# Contacts between a helical minibinder and a LytTR DNA-binding domain

An arginine in a loop gives this site its character: it is a positive charge set close to hydrophobic strand residues, and a binder has to satisfy both. The target is a LytTR family transcriptional regulator DNA-binding domain-containing protein from Paenibacillaceae. Nothing here is measured: the structures are predicted, and the changes in binding come from a model that scores those predicted interfaces.

Target sequence: MRLQILGLKVSGRTGDNSDFKWIDLDDVNYINLYRPSKSAEQIPVYHTSGGDFIPVLTLKDLSQALKPHGFIRMEKSTIVNRNRIKARKCSRTEIKIEFVDSCELSVSRRSRIK

Starting binder: GEEEKYKKALKKFKKEMRKIHKERLKEFQRLEKDGFLTKKEFEKFKKELLKMFKKAYKAFLKLNGKNFDFFLYLISNDDEDFDDDFDEQ

Modelled complex:
Amino acid sequence: MRLQILGLKVSGRTGDNSDFKWIDLDDVNYINLYRPSKSAEQIPVYHTSGGDFIPVLTLKDLSQALKPHGFIRMEKSTIVNRNRIKARKCSRTEIKIEFVDSCELSVSRRSRIK
Amino acid sequence: GEEEKYKKALKKFKKEMRKIHKERLKEFQRLEKDGFLTKKEFEKFKKELLKMFKKAYKAFLKLNGKNFDFFLYLISNDDEDFDDDFDEQ
């Protein structure tokens, strides 16, 4: 059984059915929230070695579905694939994560936010 | 007993399916209305969401509602598995 997540390309879209792709779970670095328009509602985005995709599932459902597969919540709105972390560095204001494909993610670290 | 457990599991499955369908359809409809999605992309999304639910429902029926992991079938591509579930072992 292949573990894959259906997603819509964030960029490079033709505007038709080909913009949807099944993404291997093992290619996903992290998931966070993205604000696609002035509507102000945030949606989850998969950040993968093959680009960024909007999932069919909500962040809540993704968190439940992906937890057994090495995905951990780093913040309220960010899920990280531990299996793809190459390095992490903590500073006073942020945690910086480097993934195996050299993709980087910074997660906020505020002293007054515990 | 068993029949009551099955009916309860089916009710829970349908409730989860409707909830996810409603939430995702509303969100993607908003994205289409705001111009982030084309109408073709929105129609494809609707078709794919329905296919995912049909897959989950087929799996629920094959397992007779027992040990059903709803979220597993939402993250599985079934192009390799859909007929093999009827096979022995």

The arginine is target R13. The starting binder answers it with E41, on its second helix, through a salt bridge, while F36, in the loop between the first two helices, packs on R13, Y34, P36 and I54 of the target. Further along, binder F45 covers target F20 and V56, binder F71 lies on the target helix at D61, Q64 and A65, and binder N77 meets target Q4 and W22.

## The R13 loop and the Q4 strand

The first variant combines the swaps F36Y, L72S and I75L, and its predicted affinity for the target improves. Binder Y36 keeps the packing of F36 on target R13, Y34, P36 and I54, along with the hydrogen bond from its backbone to R13. L75 packs on target L66, where I75 packs on A65 and pairs through its backbone with Q4. L72 lies against target M1; S72 has no lasting contact. Tyrosine plausibly suits this mixed surface because it stays aromatic while adding a polar group, though the three swaps are not separated. All three enter the working design.

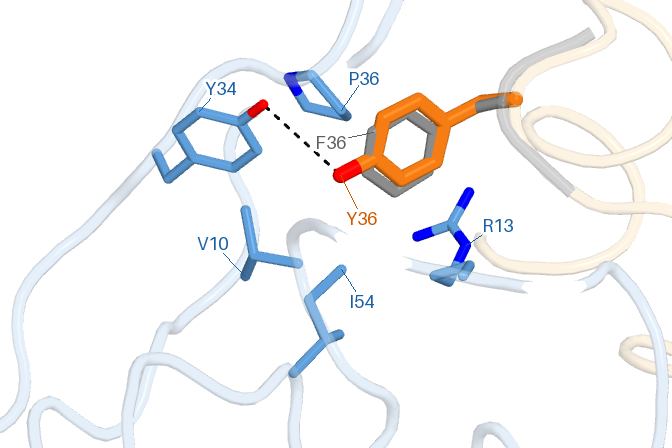
Close-up of F36Y, with the old side chain gray, the new one orange, and target residues V10, R13, Y34, P36 and I54 blue. The close-ups each come from a single predicted structure, whose polar contacts are dashed; the discussion ignores those that don't recur across predictions.

The next variant carries K40Q and S76G, and binding to the target is predicted to show a gain over the working design. K40, on the second helix, packs on target D16; Q40 packs on D16 and also N17. G76 keeps the backbone pairing of S76 with target Q4, and binder F45 now reaches L8. A neutral amide may simply match polar N17 better than a lysine does. Both swaps are carried forward, with the credit shared.

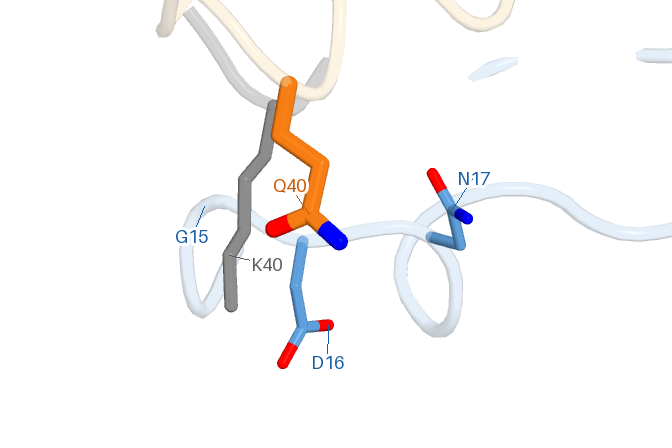
Close-up of K40Q beside target residues G15, D16 and N17.

On R30Q and E41R together: predicted binding goes down, by a large margin. R30, on the first helix, has no lasting contact in the working design. E41 has several: a salt bridge with target R13 and packing on L8, G15 and F20, although target D19 places a like charge nearby. The model gives no trustworthy placement for this variant, so its new contacts cannot be read. The likely problem is charge, since R41 would set a positive side chain against R13. The working design stays as it is.

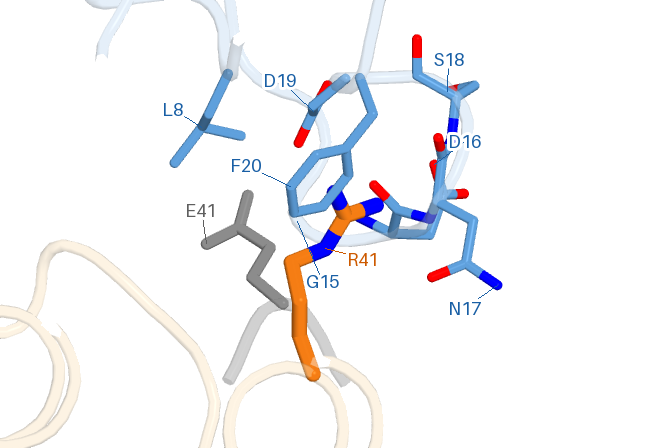
Close-up of E41R, laid onto the earlier design's pose, with target residues L8, G15, D16, N17, S18, D19 and F20.

## The W22 face and the hydrophobic centre

In the variant with F70A and N77K, the predicted interaction with the target is strengthened. F70 touches nothing on the target, and neither does A70. K77 keeps what N77 has, a backbone pairing with target Q4 and packing on W22. Elsewhere, binder Q40 gains a hydrogen bond to the backbone of target N17, while binder L74 loses its packing on L57. Lysine's long carbon chain may suit the face of W22, but the listed contacts there do not change, so the reason remains open. Both swaps are kept.

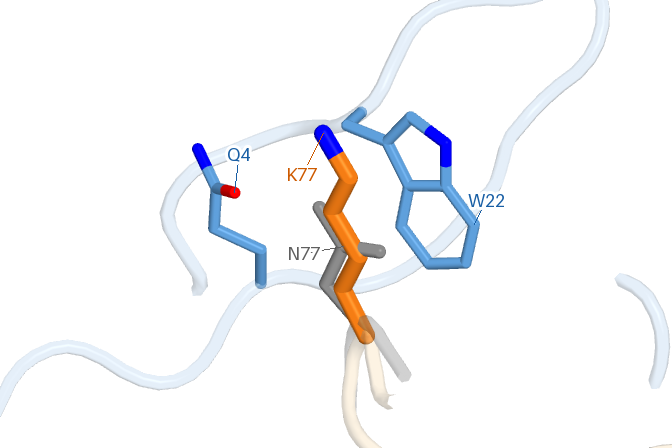
Close-up of N77K beside target residues Q4 and W22.

E27T, F42A, F45M and F60L on the binder: predicted binding is up against the working design. E27, on the first helix, packs on target I43 but sits close to the like charge of target E41; T27 only grazes both. M45 covers the same target residues as F45, namely L8, F20, I54 and V56. Positions 42 and 60 make no lasting contact before or after. Binder D34 gains a hydrogen bond to target S39, whereas binder R24 gives up contacts with P44, P55 and V56. Relief of the charge clash at position 27 is one plausible contribution among four swaps. All four are carried forward.

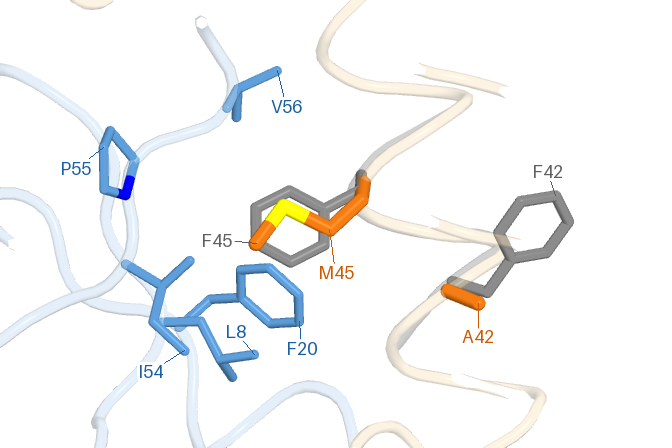
Close-up of F45M and F42A beside target residues L8, F20, I54, P55 and V56.

The variant with I20L, Q40E, E41Q and F71Y loses affinity in the prediction, and the loss is large. Q41 gives up the salt bridge with target R13 and the packing on L8, gaining hydrogen bonds to D19 and to the backbone of D16. E40 keeps the contacts of Q40 and adds a hydrogen bond to N17. Y71 packs just as F71 does, on D61, Q64 and A65, while L20 only brushes D61. The missing charge opposite R13 is the likeliest cause, though four swaps are mixed. None is kept.

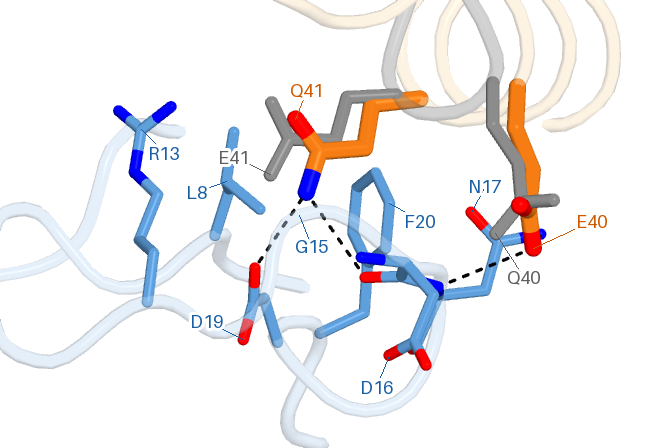
Close-up of E41Q and Q40E beside target residues L8, R13, G15, D16, N17, D19 and F20.

## The first helix and the D61 helix

For R24Y, F28Y, K44R and E48W, taken together, the modelled affinity for the target worsens greatly. In the working design R24 bonds to the backbone of target V56 and packs on T58, F28 packs on V56, K44 packs on N17 and F20, and E48 packs on L6. The variant has no reliable predicted placement, so none of these can be followed. One possible reason is size, as a bulky tryptophan replaces E48. The working design is unchanged.

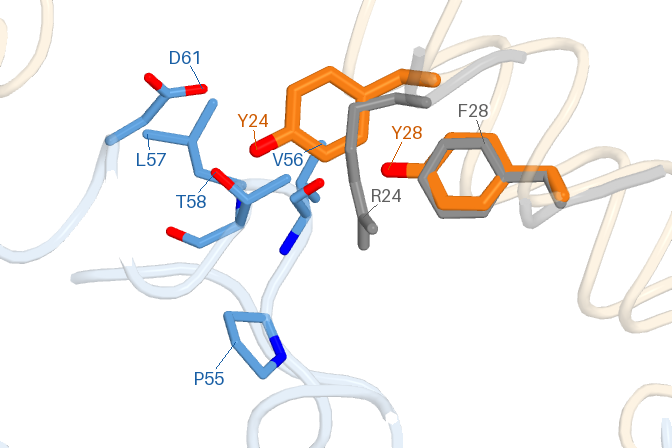
Close-up of R24Y and F28Y, laid onto the earlier design's pose, with target residues P55, V56, L57, T58 and D61.

Binding to the target is examined next for I20L, E32D and F71K, and the prediction is a large loss relative to the working design. K71 forms a salt bridge with target D61 and a hydrogen bond to Q64, yet gives up the packing of F71 on A65. L20 packs on T58 as well as D61, and position 32 touches nothing. The new polar contacts do not make up for whatever is lost; the missing aromatic ring is a reasonable suspect. The swaps are dropped.

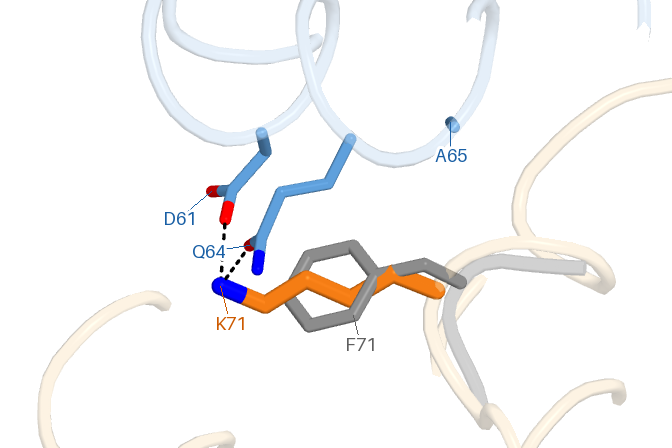
Close-up of F71K beside target residues D61, Q64 and A65.

On F28Y, R30K, E48N and K77L: predicted binding goes down, again heavily. These positions normally rest on target V56, E41, L6 and W22 respectively, and K77 also pairs through its backbone with Q4. No dependable complex is predicted, so the contacts offer no explanation. F28Y adds a polar group where the ring packs on hydrophobic V56, which may hurt. The working design stands.

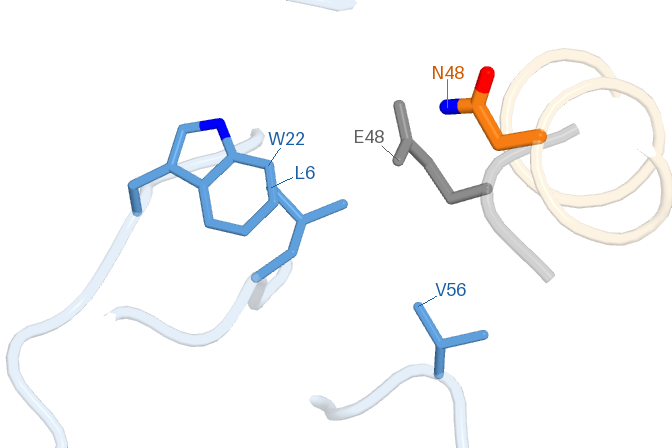
Close-up of E48N, laid onto the earlier design's pose, with target residues L6, W22 and V56.

## The G15 to N17 stretch and its neighbours

In the variant with T27K, L37V and Q40D, the predicted interaction with the target is much weakened. D40 loses the packing of Q40 on target D16 and its hydrogen bond to the backbone of N17, merely skimming G15 and N17. K27 still grazes target E41 but no longer I43, and V37 makes the same light contacts with L8 and R13 as L37. Binder M45 also loses I54, and binder L75 loses I5. An acid close to target D16 is probably unwelcome, being a like charge. Nothing is carried forward.

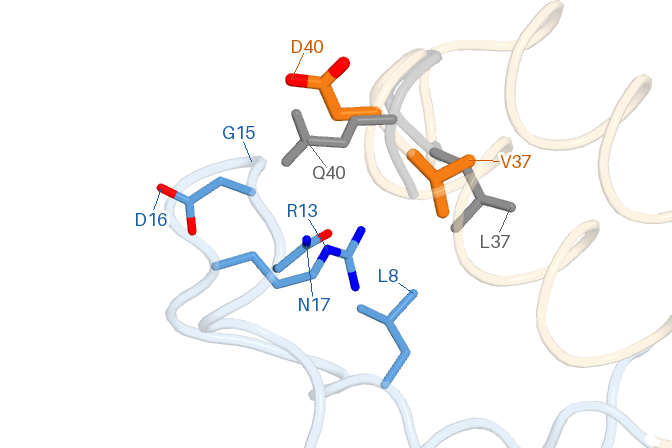
Close-up of Q40D and L37V beside target residues L8, R13, G15, D16 and N17.

I20K, E41D, E48R and L75I on the binder: predicted binding is far down against the working design. E41D keeps the negative charge on a shorter side chain, which may fit less well between target R13 and the hydrophobic L8 and F20. I20 otherwise packs on D61, E48 on L6, and L75 on I5, A65 and L66. With no believable placement for the variant, the four swaps cannot be told apart, and all are set aside.

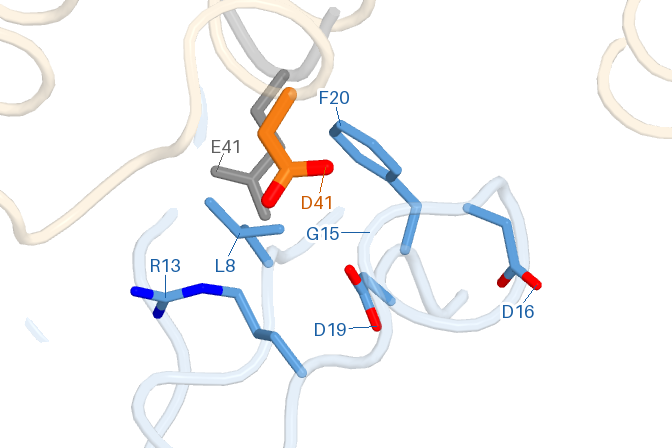
Close-up of E41D beside target residues L8, R13, G15, D16, D19 and F20.

The variant with T38S and L74M loses affinity in the prediction, plainly but not drastically. S38 retains the hydrogen bond to the backbone of target G15 and the packing there, and M74 still packs on L57. What disappears is the backbone pairing of binder K77 with Q4, some distance from either swap. The contacts do not really explain the result. The working design keeps T38 and L74.

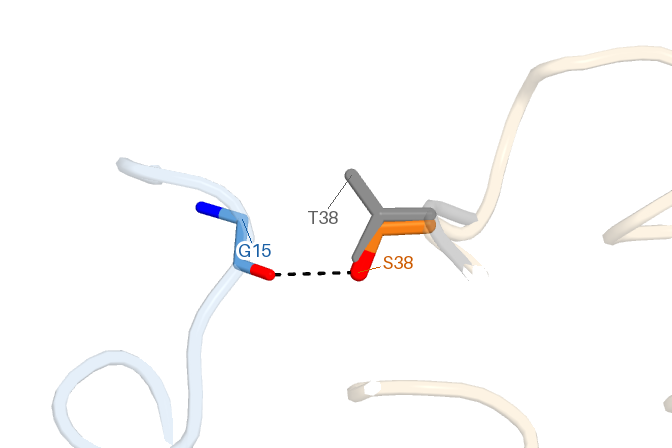
Close-up of T38S beside target residue G15.

With Y36I and Q40D, the predicted affinity for the target worsens sharply. I36 keeps the backbone hydrogen bond to target R13 but packs only on P36, losing R13, Y34 and I54. D40 has no lasting contact, and binder T38 lets go of G15. Loss of the aromatic ring at position 36 probably matters, although Q40D is present too. Both swaps are rejected.

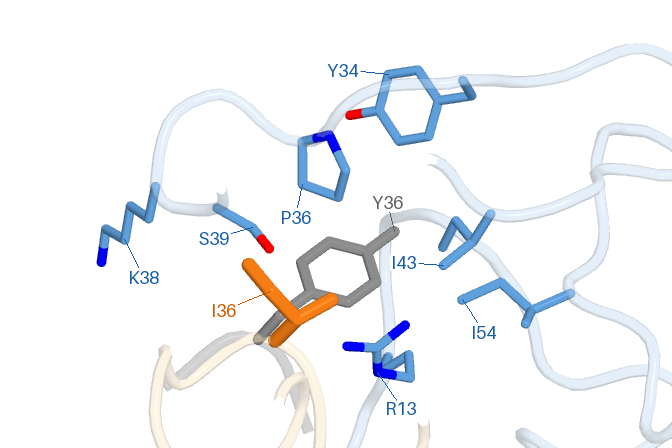
Close-up of Y36I beside target residues R13, Y34, P36, K38, S39, I43 and I54.

## The D61 helix and residues away from the interface

The next variant pairs I20L with F71K, and binding to the target is predicted to show a large loss relative to the working design. L20 packs on target D61 as I20 does. K71 gains a salt bridge with D61 and a hydrogen bond to Q64, but loses its packing on D61 and A65. As before, swapping an aromatic surface for charge looks like a poor trade, with I20L still a possible contributor. The working design is retained.

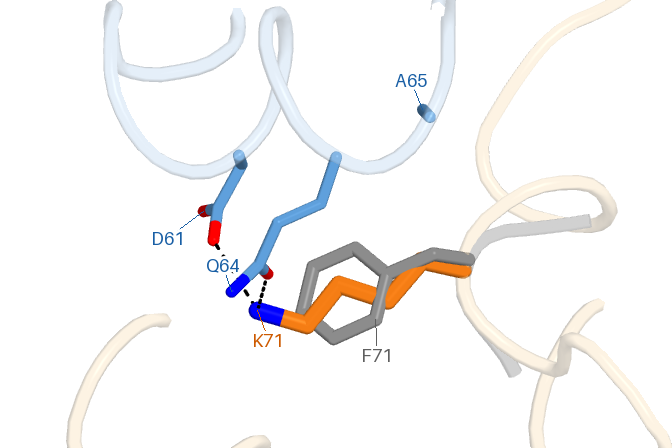
Close-up of F71K beside target residues D61, Q64 and A65.

On N67G and D85E: predicted binding goes down by a wide margin. N67 lies in a loop and D85 in the third helix, and neither touches the target before or after. Binder R24 even gains a hydrogen bond to the backbone of P55. The contacts therefore give no reason; glycine's flexibility might loosen the loop, but that is only a guess. Neither swap is kept.

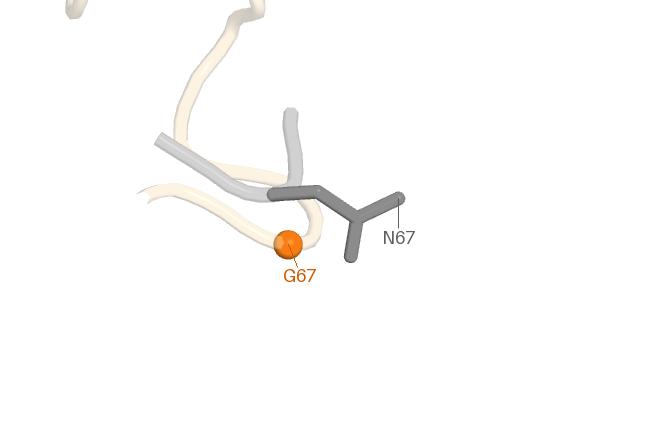
Close-up of N67G, with no target residue close enough to be drawn.

In the variant with I20K and M45L, the predicted interaction with the target is greatly weakened. K20 forms a salt bridge with target D61 in place of the packing of I20. L45 packs only on F20, whereas M45 also covers L8, I54 and V56. The lost hydrophobic cover probably outweighs the added charge pair. The working design keeps I20 and M45.

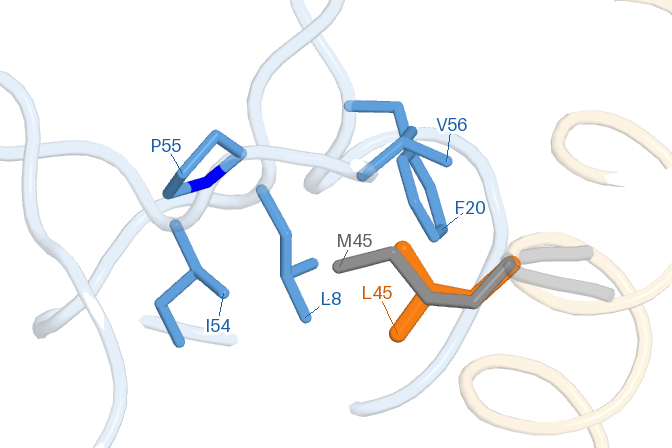
Close-up of M45L beside target residues L8, F20, I54, P55 and V56.

F71K and D85E on the binder: predicted binding is far down against the working design. Here K71 has no lasting contact at all, and position 85 remains remote from the target. Binder Y36 gains a hydrogen bond to the backbone of V10, but T38 loses G15 and Q40 loses D16. Loss of the aromatic packing at position 71 again fits the result, without being isolated. Both swaps are discarded.

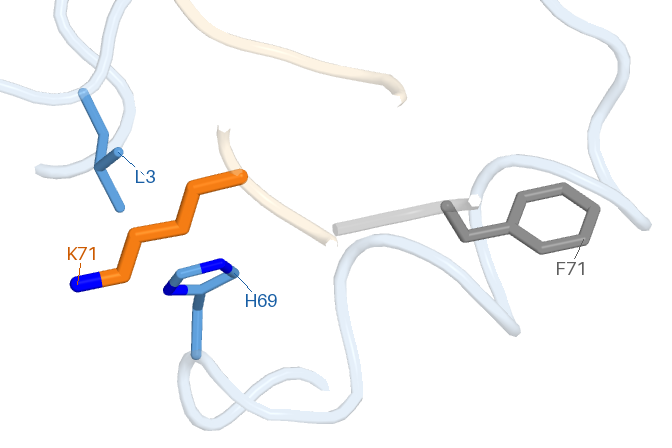
Close-up of F71K, with the old binder laid onto the new pose and target residues L3 and H69 drawn.

## The E41 pocket and the V56 loop

The variant with F28I, E41N and L74I loses much of its affinity in the prediction. N41 bonds to target D19 and to the backbone of D16, but the salt bridge with R13 and the packing on L8, G15 and F20 are gone. I28 no longer reaches V56, while I74 still packs on L57. A neutral side chain cannot replace the charge facing R13, which is the likeliest reason. The swaps are not carried forward.

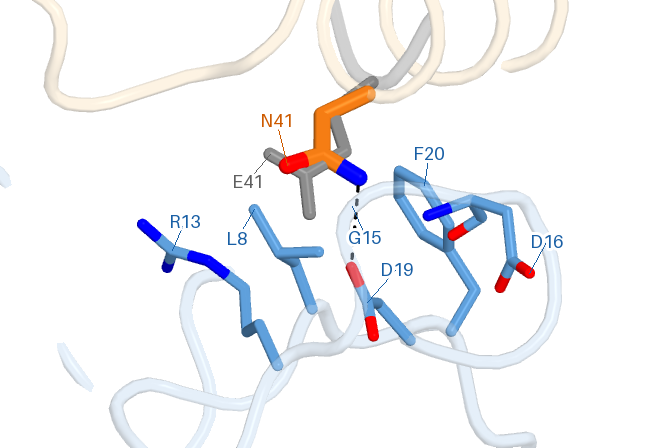
Close-up of E41N beside target residues L8, R13, G15, D16, D19 and F20.

For T27Y, F28L, T38H and Q40R together, the modelled affinity for the target worsens severely. H38 loses target G15 entirely, and L28 loses V56. R40 bonds to the backbone of G15 but gives up D16 and N17. Y27 grazes I43, P44, P55 and V56, and binder R24 gains a salt bridge with D61. The bulk of histidine may be too much for the place T38 fills beside G15. The working design remains.

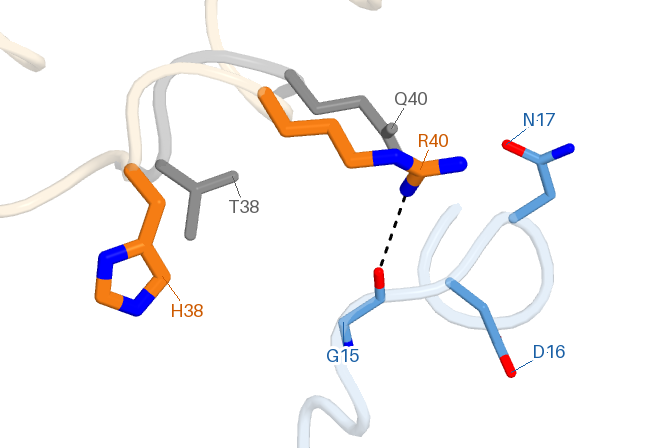
Close-up of Q40R and T38H beside target residues G15, D16 and N17.

The overall best is thus the design that took up E27T, F42A and F45M with F60L, on top of the earlier accepted swaps. Its predicted binding is far better than that of the starting binder, and its interface is modelled with confidence.

Final binder: GEEEKYKKALKKFKKEMRKIHKERLKTFQRLEKDGYLTKQEAEKMKKELLKMFKKAYKALLKLNGKNFDAFSYLLGKDDEDFDDDFDEQ

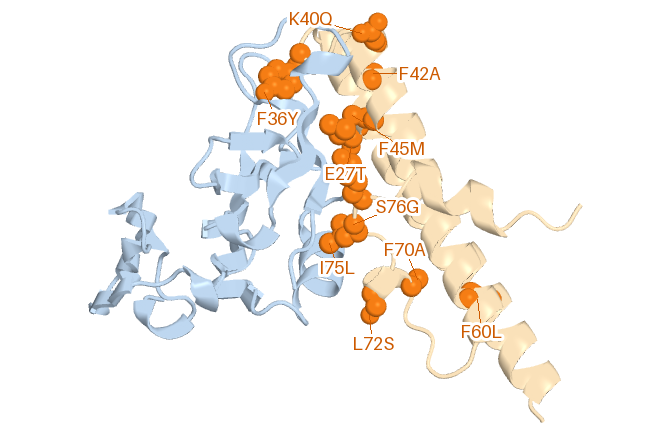
The whole final complex, with the target pale blue, the binder pale orange, and the side chains that differ from the start shown as orange spheres.

## What this target wants from a binder

The predictions favor a glutamate at position 41, facing target R13. Arginine, glutamine, aspartate and asparagine all appear there in much weaker variants, always with other swaps. Beside it, position 40 favors a neutral glutamine against D16 and N17; acids and arginine fare badly in mixed variants. T38 is best left small and polar at G15, although even serine accompanies a loss.

Hydrophobic cover carries the centre. An aromatic residue at position 36 suits R13, Y34, P36 and I54, and methionine at 45 spans L8, F20, I54 and V56, where leucine reaches less. F28 belongs against V56: tyrosine, isoleucine and leucine all occur in losing variants.

At the D61 helix, the predictions favor phenylalanine at 71. Lysine there goes with a large loss each time, even when it pairs with D61, and tyrosine appears in one mixed loss. I20 is likewise better left alone than changed to leucine or lysine. At the Q4 strand, L75, G76 and K77 make a workable edge, with K77 lying on W22.

Three cautions follow. A new salt bridge or hydrogen bond is no guarantee of a gain if packing is lost. Like charges are best kept away from R13 and D16. And residues that never touch the target, such as N67 and D85, still deserve care, since changing them together coincides with a large predicted loss that the contacts cannot explain.